Target, a coat protein from Leviviricetes: MLADPQSVTVNSIAISLPTTTRAVDRSVYTSSDGNSKLSLQHTYAKRIRRVVRWDFRKLAANQFDTTLNQYYSLATYLVFDLPVAGFTAAEVKLQSDGFLAYLAASSYAKITNLLGGET

Starting binder, a 94-residue minibinder: SAAAVAQLQMILDMIREMLESGNGNTAFIYIFVYAPGPEDEDDDDDDDDGASDLALVDKIFNIMFDAGDAAVDGNKKEFDKLEAQAKKLMDKLQ

Modelled complex:
């Protein structure tokens, strides 16, 4: 069970996310302005799914008509879609840790390059 | 939104490979990022009941998860049905 509130730092600003839903297999943490949300969900079926979702929205002027304000949204998912057997949680975490550390290295340079169109 | 559909199609193709190989022991770990088109600022914008391409993405993920379950069972008929449903919703994202 995650702590209340959760916090995500974006552009050096810590966003406080108090709990807004707590259920057996789902929890949601929402910022007071409603513009940021962190969600966790577990699904147990023929496979096991564990999802972390980060939602952000902003209100900004349309670049082609500055008298028109629009909501711009961005959702980010990290998904673990796993067989019911064959991988321990520790094994999965080691792979995920390596992947995330790779992406984070050198001040997220690989993310910057990818967003600039590098392959 | 064509880029988001292409990414969802890649995930769906990985699940199809699981069905076709008969190997249900494959683990998937992925990051998906989606920015729906902008929405007008109106008095319905705080109400997420009529949501929105984000709610559609959630439905697509749930259908793909069900397709993965069908793939584990080797159930091609159910997989093909769920794949068609997912693709229908993916068309709405474009």
């Amino acid at each position: 069970m995650l702590a209340d509130p959760q916090s995500v730092t974006v552009n050096s600003i810590a966003i406080s996310l108090p709990t807004t839903t707590r259920a057996v297999d789902r929890s949601v943490y929402t910022s007071s302005d409603g513009n940021s949300k962190l969600s966790l969900q577990h699904t147990y079926a023929k496979r096991i799914r564990r999802v972390v979702r980060w939602d952000f929205r902003k209100l900004a002027a349309n670049q082609f008509d500055t008298t028109l304000n629009q909501y711009y949204s961005l959702a980010t998912y990290l998904v673990f879609d796993l067989p019911v057997a064959g991988f321990t949680a520790a094994e999965v975490k080691l792979q995920s840790d390596g992947f995330l550390a790779y992406l984070a290295a050198s001040s997220y340079a690989k993310i910057t390059n990818l967003l600039g169109g590098e392959t | 939104s064509a880029a988001a559909v292409a990414q969802l199609q890649m995930i769906l193709d990985m699940i199809r490979e699981m069905l076709e190989s008969g190997n249900g022991n494959t683990a998937f770990i992925y990051i998906f990022v989606y920015a729906p088109g902008p929405e007008d600022e109106d008095d319905d914008d705080d109400d997420d009941d009529g949501a929105s391409d984000l709610a559609l993405v959630d439905k697509i993920f749930n259908i793909m998860f069900d397709a993965g379950d069908a793939a584990v069972d080797g159930n091609k008929k159910e997989f093909d049905k769920l794949e068609a449903q997912a693709k229908k919703l993916m068309d709405k994202l474009q």

The site centred on a target β-strand running through A75, Y77, V79 and D81. Binder residues 28 to 34 paired with this strand backbone to backbone, and the loop after them followed target Q70 to S73. The binder's second helix lay across the sheet, from target R53 and Y77 to a basic patch formed by K46, R47 and R49.

All structures and outcomes here were computed predictions, not laboratory measurements. Each design was made from the best one so far, called the working design, and compared with it.

## Design 1: D40P

The D40P variant's predicted binding paralleled that of the starting binder. In the binder's loop, D40 had hydrogen-bonded to target Q70, whereas proline only grazed target N69 and Y71. Binder A35 also lost contact with target L74. Neither lost contact seemed essential, but the change was not kept.

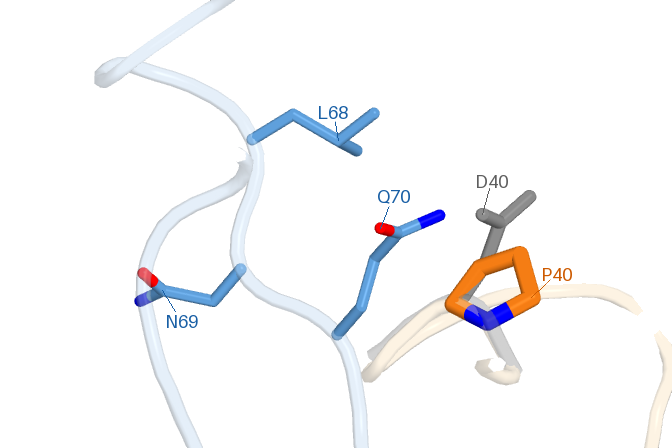
D40P beside target L68, N69 and Q70, with the old side chain in gray, the new one in orange and target residues in blue. Only one of the repeated predictions is pictured each time, with dashes for its possible hydrogen bonds; some don't hold up in repeat predictions, and the text doesn't count them.

## Design 2: K59Q

K59Q gave a binder likely on par with the working design. Neither lysine nor glutamine at this second-helix position made lasting contact with the target, which probably explained why removing the charge mattered little. K59 stayed.

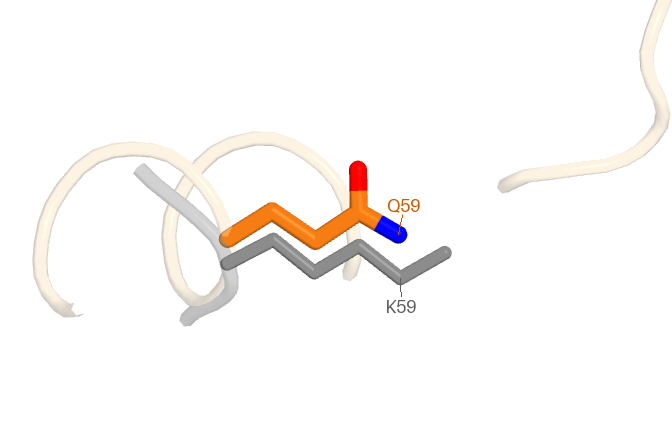
K59Q, with no target residue near enough to draw.

## Design 3: F65V

With F65V, engagement with the target was predicted to be impaired. From the second helix, F65 had rested against target R49, V51 and V79, its backbone hydrogen-bonding to R49. Valine touched only target T43, and binder D69 lost its bonds to target R47 and R49. The smaller side chain apparently could not fill this part of the sheet, and it was dropped.

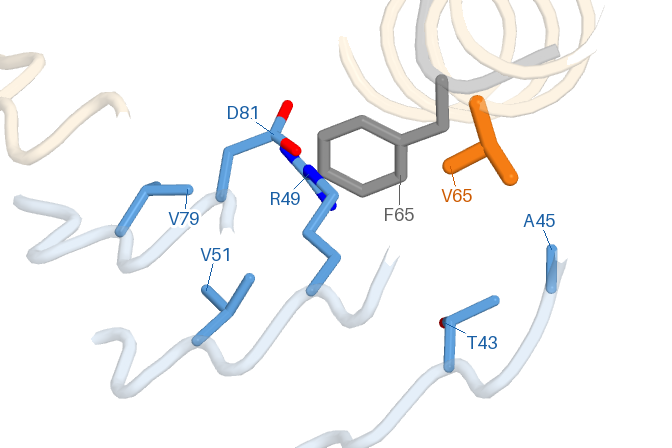
F65V among target T43, A45, R49, V51, V79 and D81.

## Design 4: G37P

The G37P variant outperformed the working design in predicted binding. Neither residue at this loop position held a contact with the target, and binder A35 came away from target L74, so the contacts did not explain the gain. Replacing flexible glycine between P36 and P38 may have stiffened the loop in a useful shape. G37P was carried forward.

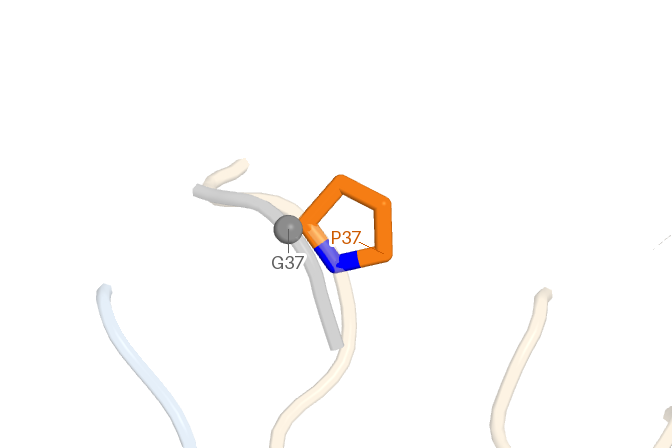
G37P, with no target residue within drawing range.

## Design 5: I15P/E17Q/G24P

I15P/E17Q/G24P likely made a better binder than the working design. Positions 15 and 17, in the first helix, had no persistent target contact before or after. In the following loop, P24 kept glycine's backbone hydrogen bond to target R47, and binder F28 gained contact with that arginine. A more restrained loop was one possible reason, although no single change could be credited. All three joined G37P in the working design.

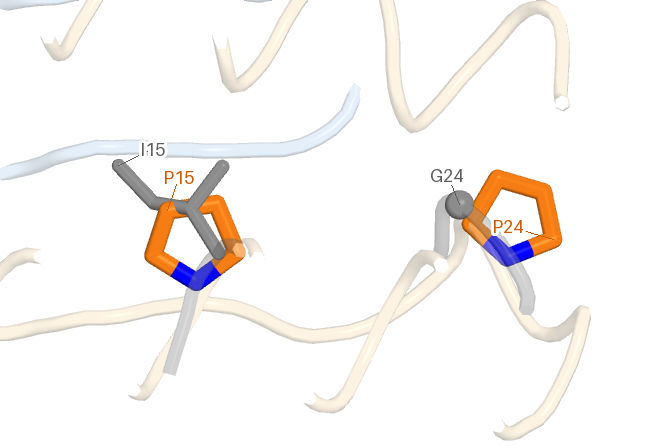
G24P and I15P, with no target residue close enough to show.

## Design 6: Y30M/P38K/D73N

With Y30M/P38K/D73N, predicted engagement was greatly impaired. On the binder's strand, M30 kept tyrosine's contacts with target V79. In the loop, K38 retained target Q70 but lost Y72, and binder E41 lost the contacts it had by then with target L59 and N69. On the second helix, neutral N73 gave up a salt bridge to target K46. Either the disturbed loop or the lost charge could have contributed, and the set was discarded.

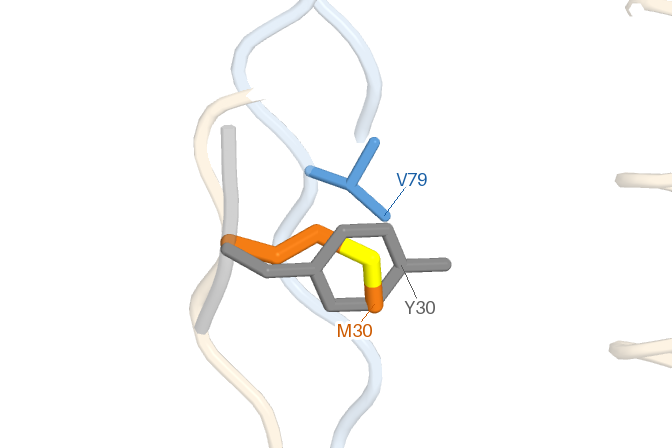
Y30M next to target V79.

## Design 7: Y30W/F32T/D69Q

The Y30W/F32T/D69Q variant fell far below the working design in predicted binding. W30 and T32 preserved pairing and packing with target V79 and Y77, respectively, though threonine offered less nonpolar surface than phenylalanine. On the second helix, Q69 bonded to the backbone of target K46 and R47 but lacked aspartate's salt bridge to R49. Binder F65 also slipped off target V79. The causes could not be separated, and none of the changes was kept.

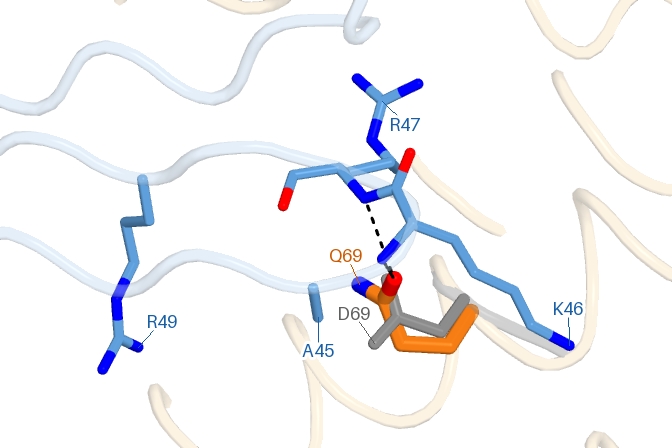
D69Q with target A45, K46, R47 and R49.

## Design 8: F32D

F32D likely made a far poorer binder than the working design. The backbone hydrogen bond to target Y77 survived, but the side-chain packing against it disappeared. This suggested that strand pairing alone was insufficient here, and that a small, charged group was a poor neighbour for the tyrosine ring. F32 was retained.

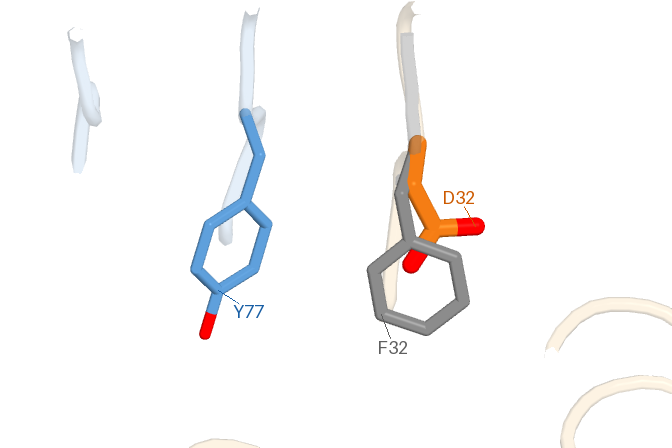
F32D beside target Y77.

## Design 9: M18D/F28R/P38Y

With M18D/F28R/P38Y, engagement was expected to weaken. On the first helix, D18 replaced methionine's packing against target R47 with a salt bridge. On the strand, R28 kept the pairing with target D81 and added a salt bridge to it, but put a positive charge near target R47, where phenylalanine had packed. Y38 kept proline's contacts with target Q70 and Y72. Repulsion and lost packing may have outweighed the new ion pairs, and the set was dropped.

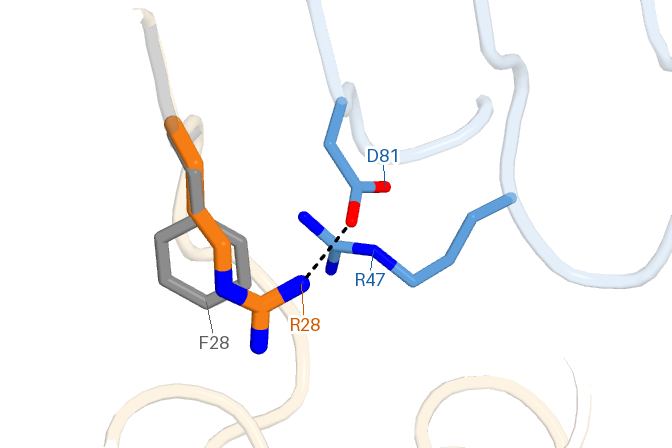
F28R with target R47 and D81.

## Design 10: P36Q/P38V/D40S

The P36Q/P38V/D40S variant's modelled binding lagged far behind the working design's. The prolines had lain against target S73, Q70 and Y72; Q36 and V38 instead formed backbone hydrogen bonds with S73 and Y71. S40 lost the bond to target Q70, while binder E39 and E41 lost their pairing with target Y71 and N69. The loop seemed to have settled into a less favorable arrangement, and the changes were not adopted.

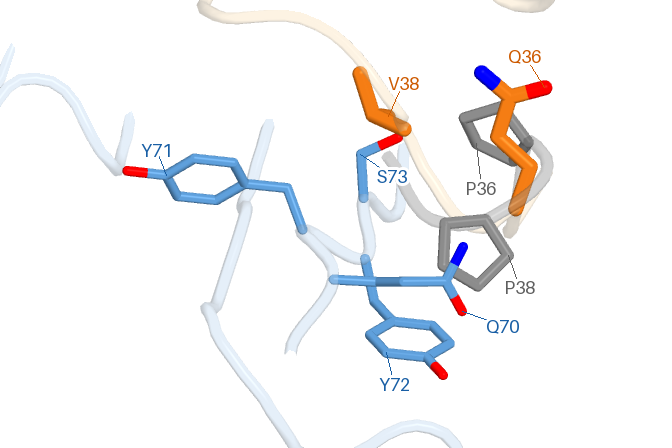
P38V and P36Q along target Q70, Y71, Y72 and S73.

## Design 11: F61V

F61V gave a binder likely poorer than the working design. F61 had reached from the second helix to target Y77, whereas valine made no lasting target contact. New packing of binder I31 on target L78 and binder F65 on target V51 apparently did not make up for the missing ring. F61 stayed.

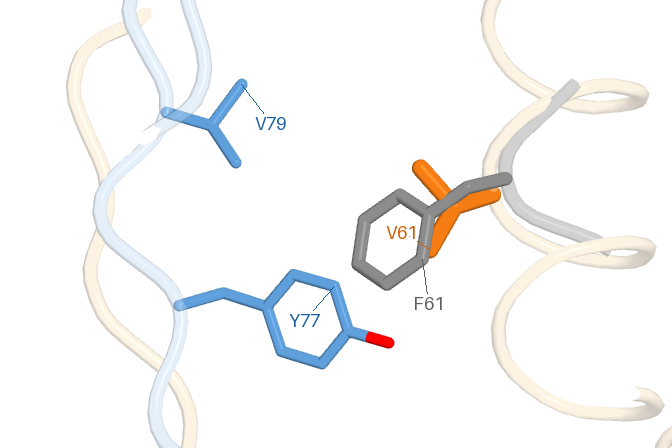
F61V near target Y77 and V79.

## Design 12: F32P

With F32P, computed engagement was severely impaired. Proline kept a backbone hydrogen bond with target Y77 and touched both Y77 and V79, although binder V57 left Y77. These contacts hardly explained so large a drop. Proline lacks an amide hydrogen and fits poorly within strands, and like threonine and aspartate it removed the aromatic ring, a plausible shared cost. It was rejected.

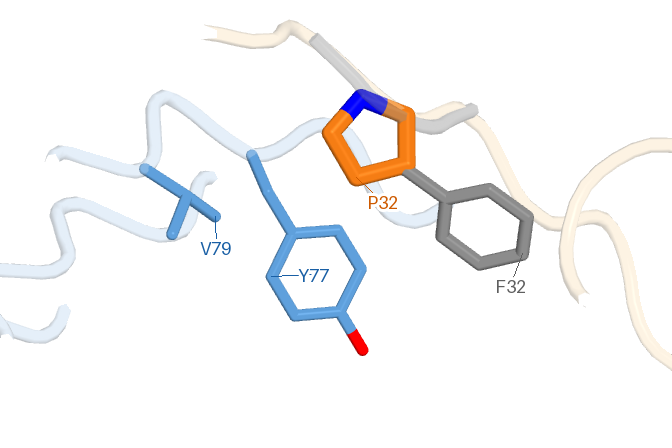
F32P beside target Y77 and V79.

## Design 13: D40P/D48S/F65W

The D40P/D48S/F65W variant roughly matched the working design in predicted binding. P40 again gave up the hydrogen bond to target Q70, and loop position 48 remained without a stable contact. W65 kept phenylalanine's interactions with target R49 and leaned on V51 in place of V79. Another large aromatic thus seemed acceptable, at least in this combination. The working design was unchanged.

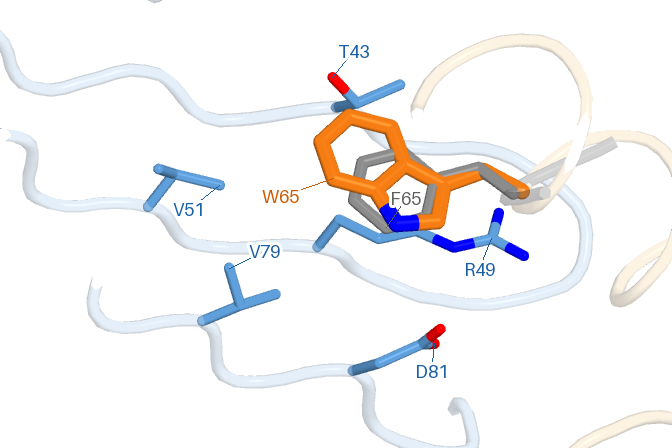
F65W among target T43, R49, V51, V79 and D81.

## Design 14: D69E

D69E likely produced a poorer binder than the working design. Glutamate kept the negative charge and bonded to the backbone of target K46 and R47, yet lost the salt bridge to R49. Binder F65 lost its bond to target R49 and its contact with V79, while binder F61 and N62 picked up bonds to R49. One extra methylene apparently upset the local geometry, so D69 was retained.

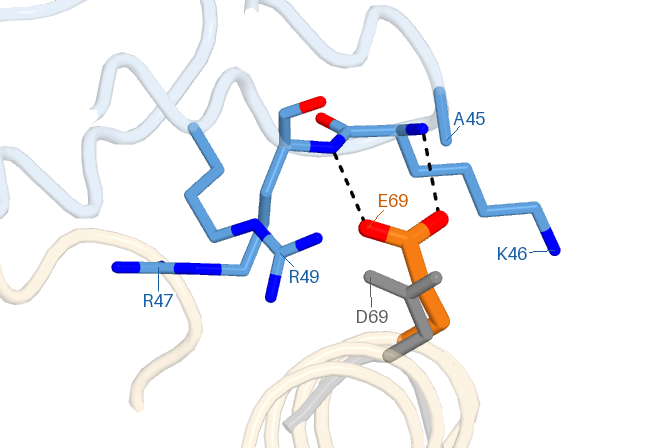
D69E with target A45, K46, R47 and R49.

## Design 15: E41S/F65D/G68D

With E41S/F65D/G68D, engagement was predicted to fall sharply. In the loop, S41 largely preserved glutamate's contacts with target L59 and N69. On the second helix, D65 formed a salt bridge with target R49 but no longer reached V79. D68, replacing a glycine that had only skimmed the target, paired with target R47 but sat near negatively charged target D81. The missing ring and this repulsion were plausible costs, and the set was discarded.

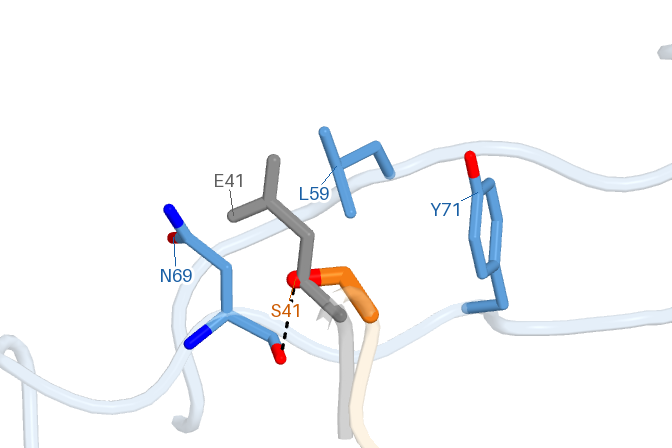
E41S near target L59, N69 and Y71.

## Design 16: E41L/D69S/V72M

The E41L/D69S/V72M variant greatly underperformed the working design in modelled binding. L41 touched target L59 and Y71 but lost the hydrogen bonds to N69. S69 lost aspartate's bonds to target R47 and R49, and M72, further along the helix, kept target R47 but not K46. As with the other replacements of D69, binder F65 came off target V79, hinting that aspartate helped position the helix. None of the changes was kept.

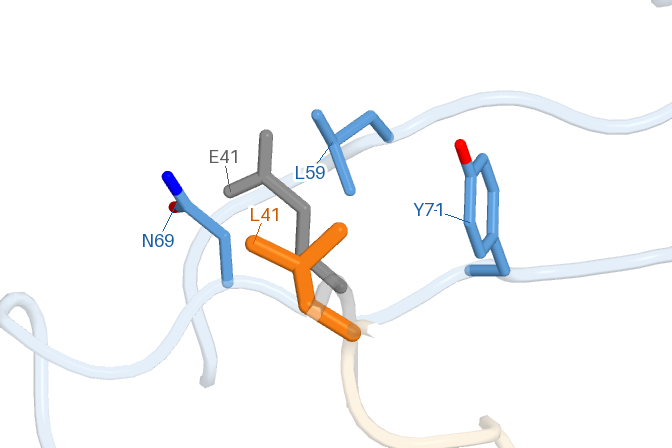
E41L near target L59, N69 and Y71.

## Design 17: I29M

I29M left the binder likely level with the working design. On the strand, isoleucine had touched target F80, and the longer methionine also reached L78, S96 and F99. Wider contact brought no clear benefit, perhaps because a flexible side chain costs more to hold in place. I29 stayed.

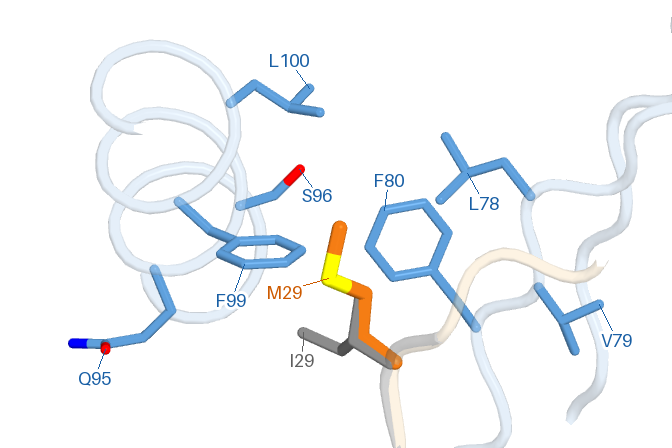
I29M among target residues including L78, F80, S96 and F99.

## Design 18: D45S

With D45S, engagement was expected to be preserved. Neither side chain at this position in the acidic loop held on to the target, although binder D40 gained contact with target L68. This particular charge appeared dispensable, but the change was not carried forward.

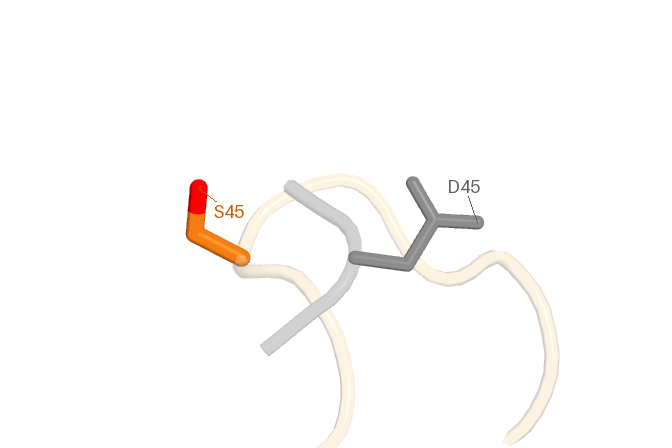
D45S, with the old binder laid onto the new pose and no target residue near enough to draw.

## Design 19: D58V/G68E/V72E

The D58V/G68E/V72E variant's predicted binding fell far short of the working design's. On the second helix, V58 lost aspartate's salt bridge to target R53 and hydrogen bond to Y77. E68 gained salt bridges to target R47 and R49 but approached target D81, and E72 paired with R47 while losing valine's contact with K46. Binder M18 and P24 both let go of target R47. The added ion pairs apparently could not offset these disruptions, and the set was dropped.

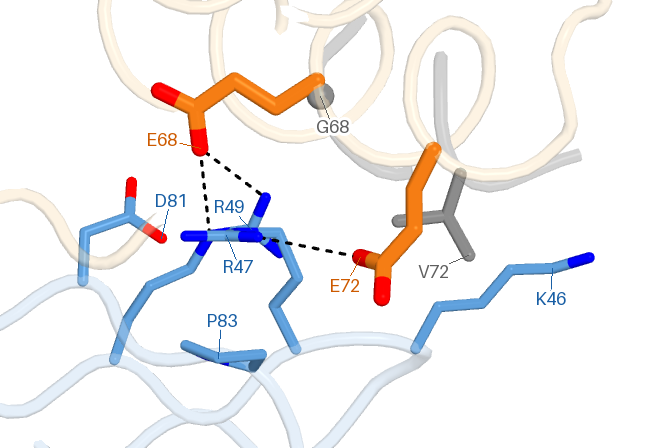
V72E and G68E with target K46, R47, R49, D81 and P83.

## The resulting binder and the target's preferences

The best design overall was Design 5: SAAAVAQLQMILDMPRQMLESGNPNTAFIYIFVYAPPPEDEDDDDDDDDGASDLALVDKIFNIMFDAGDAAVDGNKKEFDKLEAQAKKLMDKLQ

It carried I15P/E17Q/G24P/G37P and was predicted to bind far better than the starting binder, with a confidently modelled interface.

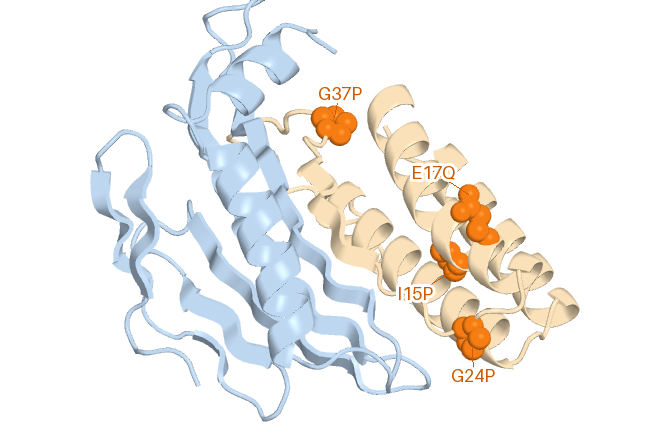
The final complex, with the target in pale blue, the binder in pale orange and side chains that differ from the start as orange spheres.

The predictions favored a binder strand paired through positions 28, 30, 32 and 34 with target D81, V79, Y77 and A75, supported by large aromatic side chains. Binder F32 and F61 covered target Y77, and F65 lay against target R49 and V79, where tryptophan also seemed tolerable. Every design with a smaller residue at one of these three positions fared worse.

At the target's basic residues, the predictions favored precise placement of charge: binder D58 at target R53, D69 at R49 and D73 at K46. Only D69 was tested alone, and even glutamate did not replace it. In the binder's loops, they favored designs with proline at 24 and 36 to 38, though only P37 was isolated, and with E39 and E41 paired to target Y71 and N69. Binder positions 29, 40, 45 and 59 tolerated the replacements tried.

The predictions argued against proline at strand position 32 and against trading nonpolar packing for extra salt bridges. On the evidence of combined changes, they also disfavored a positive charge at binder position 28, near target R47, and a negative one at position 68, near target D81.